User: Which surface of the target, a bacterial phage-related protein, does this nanobody cover?

Target sequence: MTWNIEFYNDSVEEAILEMPPKIQARMLRLLELIEEHGANLGPPHTESMGDGLFEIRAKAKEGIGRSLYCYMKGRHIIVLLAFVKKSSKTPRSELELARKRKSEVENEHSKPKK

Starting nanobody: EVQLVESGGGLVKPGGSLRLSCAASGFTFSDYHMAWFRQAPGKEREFVSAIRSSGEIFYADSVKGRFTISRDNAKNSLYLQMNSLRAEDTAVYYCAAVPGSIRILFMQYWGQGTLVTVSS

Advisor: It covers a mostly helical face with an adjoining strand. The target presents acidic D10, E13, E14 and E18 beside hydrophobic I5, F7, I16, L17, L28 and L31. Numbering is sequential along each chain, not by an antibody scheme. All structures and binding outcomes here are computed, and none is backed by experiment.

User: What does E56R do to the nanobody?

Advisor: This mutant is predicted to bind better than the start. In CDR2, E56 sits near the like charges of target D10 and E14. Arginine forms salt bridges with both and a hydrogen bond to target S11, so the gain probably comes from turning repulsion into attraction. The edit is kept.

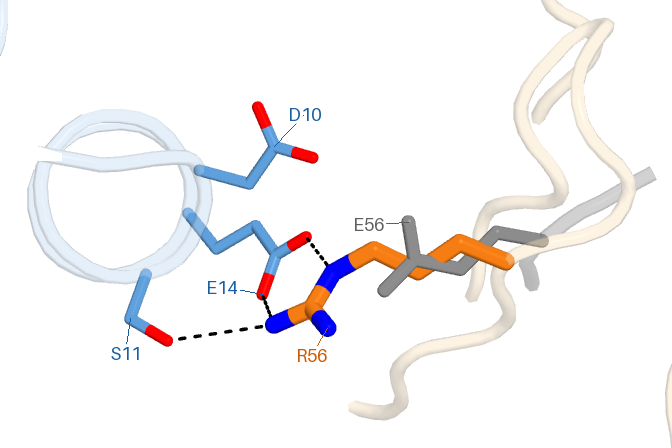
Binder edit E56R near target D10, S11 and E14, with the old side chain gray, the new one orange and target residues blue. Only one of the repeated predictions is pictured each time, with dashes for its possible hydrogen bonds; a bond that most other predictions lack is treated as absent in the text.

User: What about adding F58A+R103Q?

Advisor: The pair comes out ahead in the prediction and is carried forward. In CDR2, alanine still touches target E14 but gives up phenylalanine's contact with target L17. In CDR3, glutamine trades a salt bridge with target E13 for packing, while keeping contact with target F7 and the backbone of I5. Binder I104 gains a backbone hydrogen bond to target E13. Neither edit can be credited separately.

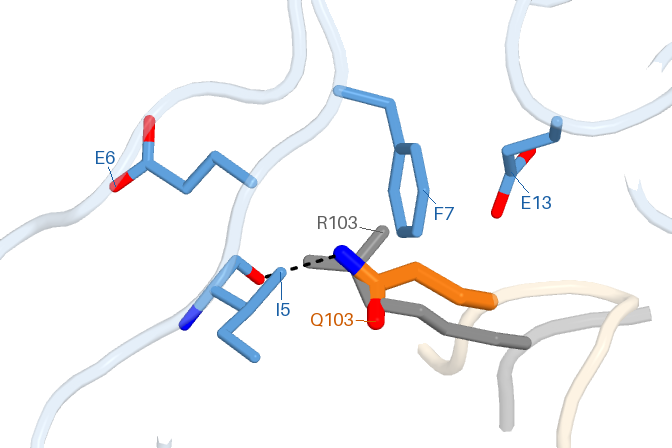
Binder edit R103Q with target I5, E6, F7 and E13.

User: How does R56Q compare with the best design so far?

Advisor: It is predicted to bind far worse. Glutamine hydrogen-bonds to target E14, but loses arginine's salt bridge there and its contacts with target D10 and S11. Polarity without charge seems insufficient, and R56 stays.

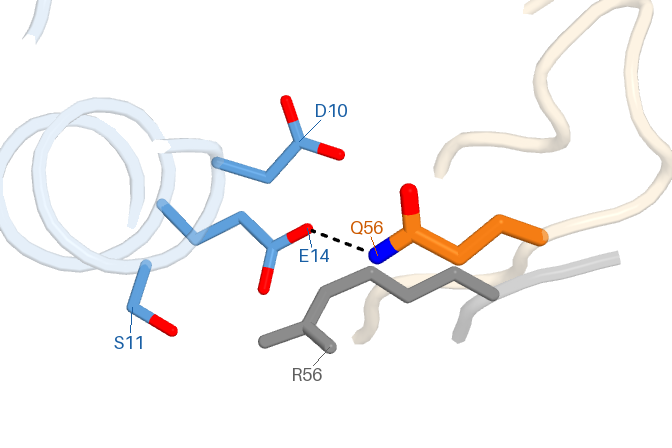
Binder edit R56Q with target D10, S11 and E14.

User: And I102G?

Advisor: It outperforms the best design so far in silico and is kept. Neither residue at this CDR3 position touches the target consistently, and binder F47 and Q103 lose some contacts, so the interface does not explain the gain.

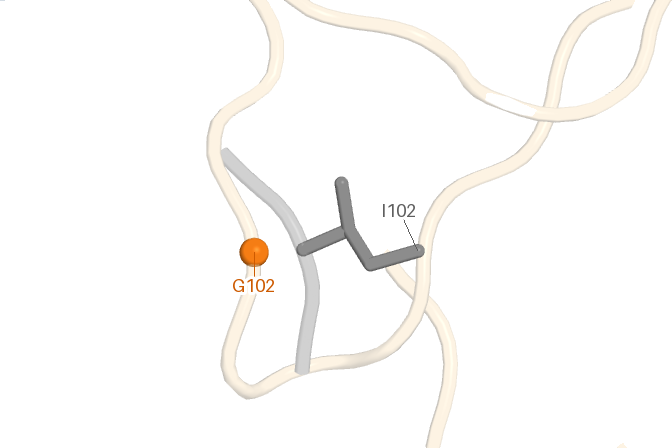
Binder edit I102G, with no target residue near enough to draw.

User: What happens with L105Y?

Advisor: This mutant is much less likely to bind, by the model. The CDR3 leucine nestles against target F7, E13, I16, L17 and L28. Tyrosine keeps the backbone hydrogen bond to target E13 but packs only against F7 and L28. Its larger, polar-tipped ring probably fits this hydrophobic patch poorly, and leucine stays.

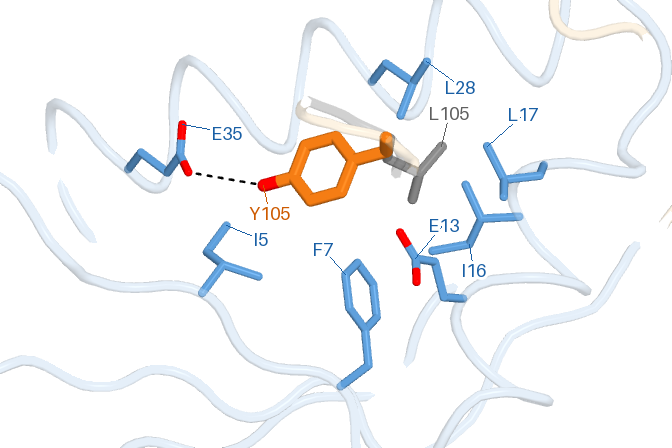
Binder edit L105Y with target residues including F7, I16, L17 and L28.

User: How does A58E fare?

Advisor: It comes out far behind in the prediction and is dropped. Alanine simply rests against target E14, whereas glutamate presses a negative charge against target E14 and E18, making repulsion a likely cause. Binder R56 also loses its salt bridge to target D10.

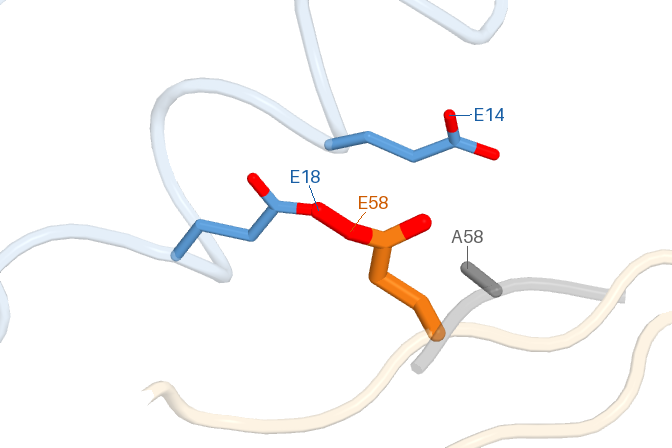
Binder edit A58E with target E14 and E18.

User: What about Q103P+I104L?

Advisor: The pair underperforms heavily in silico and is not kept. Proline touches target F7 as glutamine does. Leucine retains isoleucine's backbone hydrogen bond to target E13 and contact with target L17, and adds packing against E13. Such similar contacts leave the drop unexplained.

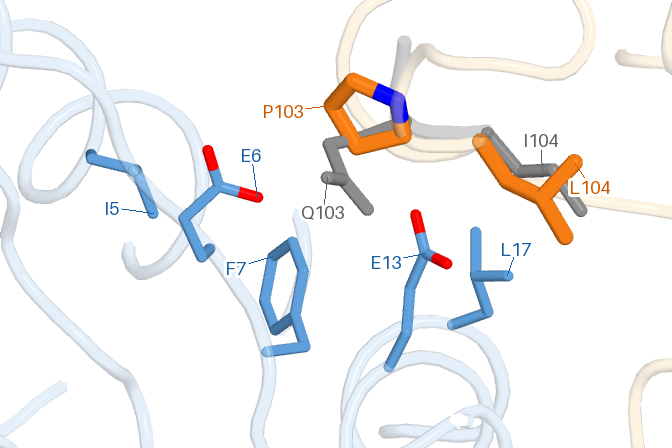
Binder edits Q103P+I104L with target I5, E6, F7, E13 and L17.

User: And Q103P alone?

Advisor: It is predicted to bind worse than the best design so far, so Q103 stays. Contact with target F7 persists, but binder L105 loses its backbone hydrogen bond to target E13, perhaps because proline constrains the loop. The pair's larger drop suggests that I104L carries its own cost, at least beside proline.

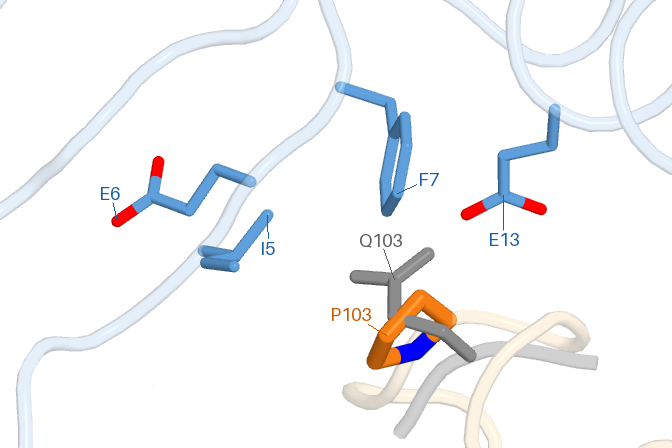
Binder edit Q103P with target I5, E6, F7 and E13.

User: What does Y59R do?

Advisor: It comes out about level in the prediction, and Y59 is retained. Tyrosine and arginine at this CDR2 position both only graze target E18, so the added charge may be too peripheral to help. Binder R56 loses its salt bridge to target D10 without an evident net cost.

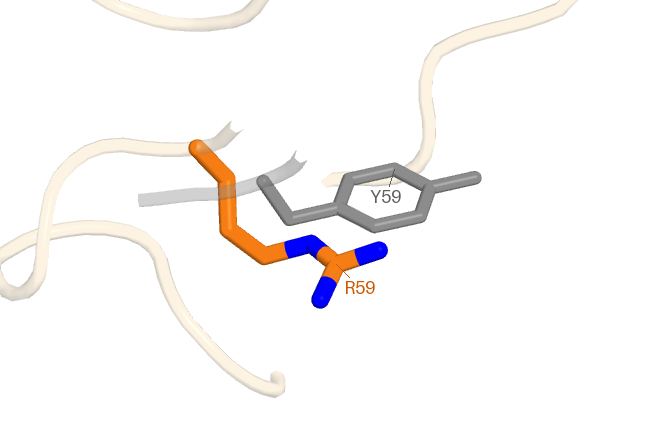
Binder edit Y59R, with no target residue near enough to draw.

User: How about R56Y+I104H?

Advisor: By the model, this mutant is far less likely to bind, and it is set aside. Binder R56 normally pairs with target D10 and E14, while I104 lies against target L17. The mutant cannot be placed reliably, so its contacts are unknown, and the pair alone cannot show which edit is responsible.

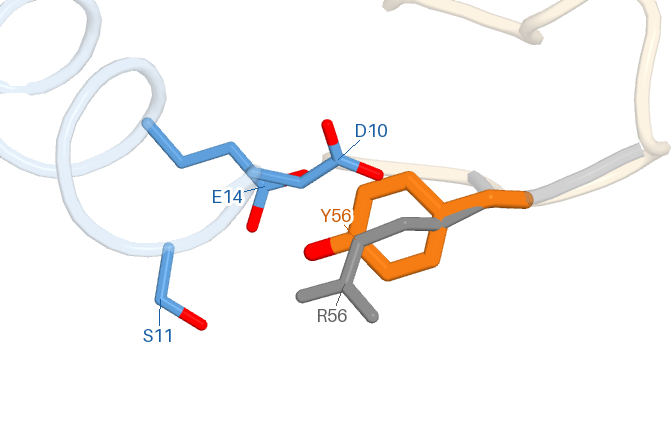
Binder edit R56Y, laid onto the earlier design's pose, with target D10, S11 and E14.

User: What is the effect of I104N?

Advisor: It is predicted to diminish binding sharply, so I104 stays. Isoleucine packs against target L17 while its backbone hydrogen-bonds to target E13. No dependable arrangement emerges for asparagine, though a small polar amide is plausibly a poor partner for that leucine.

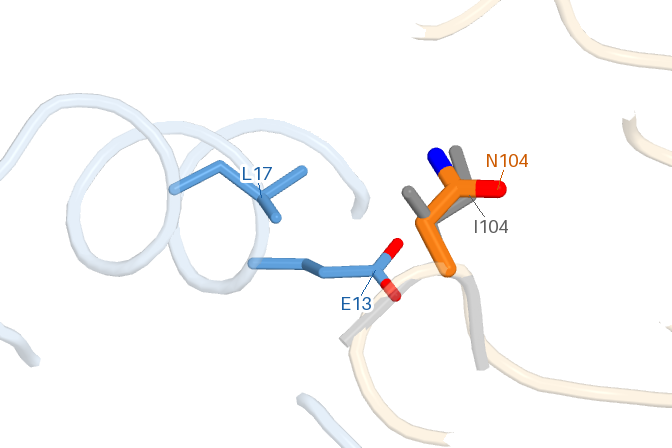
Binder edit I104N with target E13 and L17.

User: And R56Q+A58K?

Advisor: This pair falls far behind in the prediction and is dropped. Lysine keeps alanine's contact with target E14 and adds a salt bridge to target E18. Glutamine, however, only brushes target D10 and E14, where arginine forms salt bridges. Given the earlier R56Q result, the new charge apparently cannot make up for the one removed.

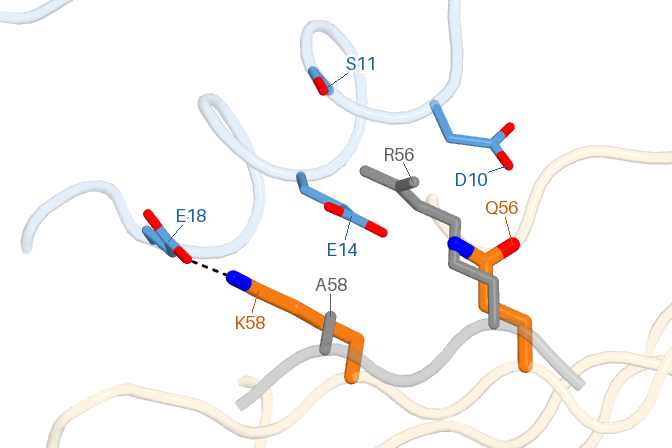
Binder edits R56Q+A58K with target D10, S11, E14 and E18.

User: What does R56Y do by itself?

Advisor: It underperforms by a wide margin in silico, and arginine stays. Tyrosine packs against target E14 and hydrogen-bonds to it, but the salt bridges to target D10 and E14 disappear, along with the hydrogen bond to S11. As with glutamine, a neutral side chain seems a poor substitute beside these acids.

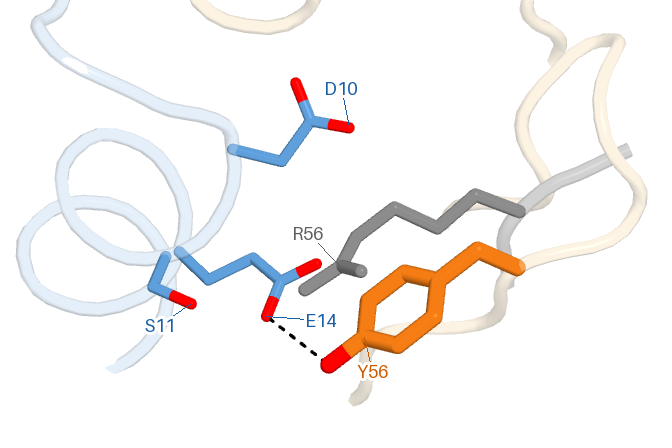
Binder edit R56Y with target D10, S11 and E14.

User: How does I104Y compare?

Advisor: It is predicted to bind much worse and is not kept. Isoleucine's contacts with target E13 and L17 give way to an uncertain placement. The aromatic ring may be too bulky here, though no reliable structure confirms that.

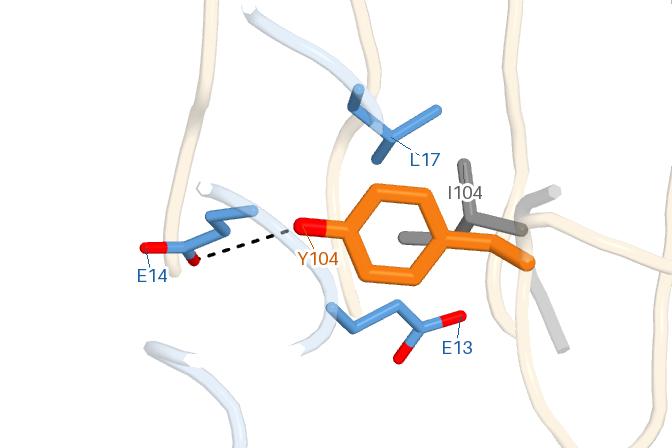
Binder edit I104Y with target E13, E14 and L17.

User: What about R56G+I104P?

Advisor: Together they are predicted to diminish binding greatly, and neither is kept. Glycine removes the side chain that pairs with target D10 and E14. Proline lacks the backbone NH that isoleucine probably offers to target E13. Either could matter, but the mutant's position on the target is too uncertain to tell.

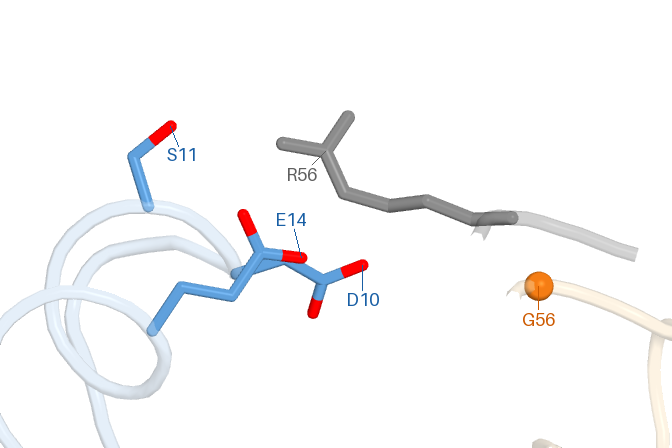
Binder edit R56G with target D10, S11 and E14.

User: And R52I?

Advisor: The model makes this mutant far less likely to bind, so R52 stays. This CDR2 arginine forms salt bridges with target D10, E13 and E14. Isoleucine cannot supply them, and no trustworthy complex emerges, which suggests that R52 is an electrostatic anchor.

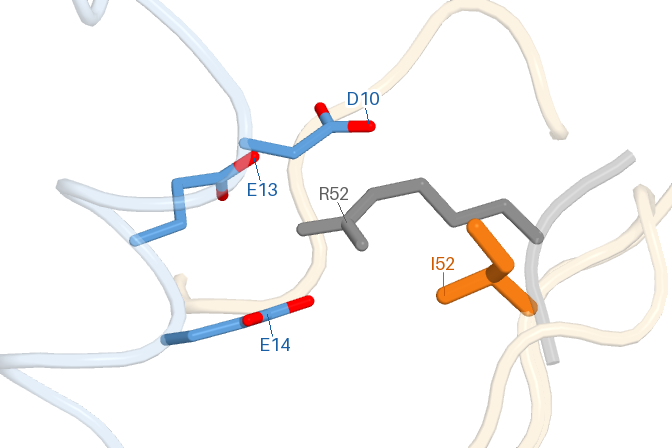
Binder edit R52I with target D10, E13 and E14.

User: Which design is best overall?

Advisor: The one carrying E56R+F58A+I102G+R103Q. It is predicted to bind far better than the start, with moderate confidence in its modelled interface.

Its sequence is: EVQLVESGGGLVKPGGSLRLSCAASGFTFSDYHMAWFRQAPGKEREFVSAIRSSGRIAYADSVKGRFTISRDNAKNSLYLQMNSLRAEDTAVYYCAAVPGSGQILFMQYWGQGTLVTVSS

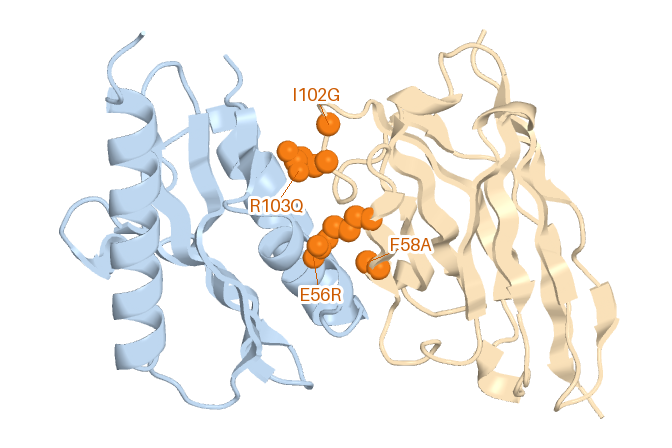
The whole final complex, with the target pale blue, the binder pale orange and side chains that differ from the start as orange spheres.

User: What does this target want from a binder?

Advisor: The predictions favor arginines at binder positions 52 and 56, facing the target's acidic cluster of D10, E13 and E14. Placement seems to matter, since arginine at binder 59 adds nothing evident. In CDR3, they favor aliphatic I104 against target L17 and L105 against target F7, I16, L17 and L28, both with backbone hydrogen bonds to target E13. Binder F106 extends that packing to target I5, L28 and L31, though no mutant tests it.

They also favor glycine at binder 102, and A58 with Q103 as a pair. They disfavor losing either key arginine, placing an acid at binder 56 or 58, proline at 103, polar or aromatic replacements at 104, and tyrosine at 105.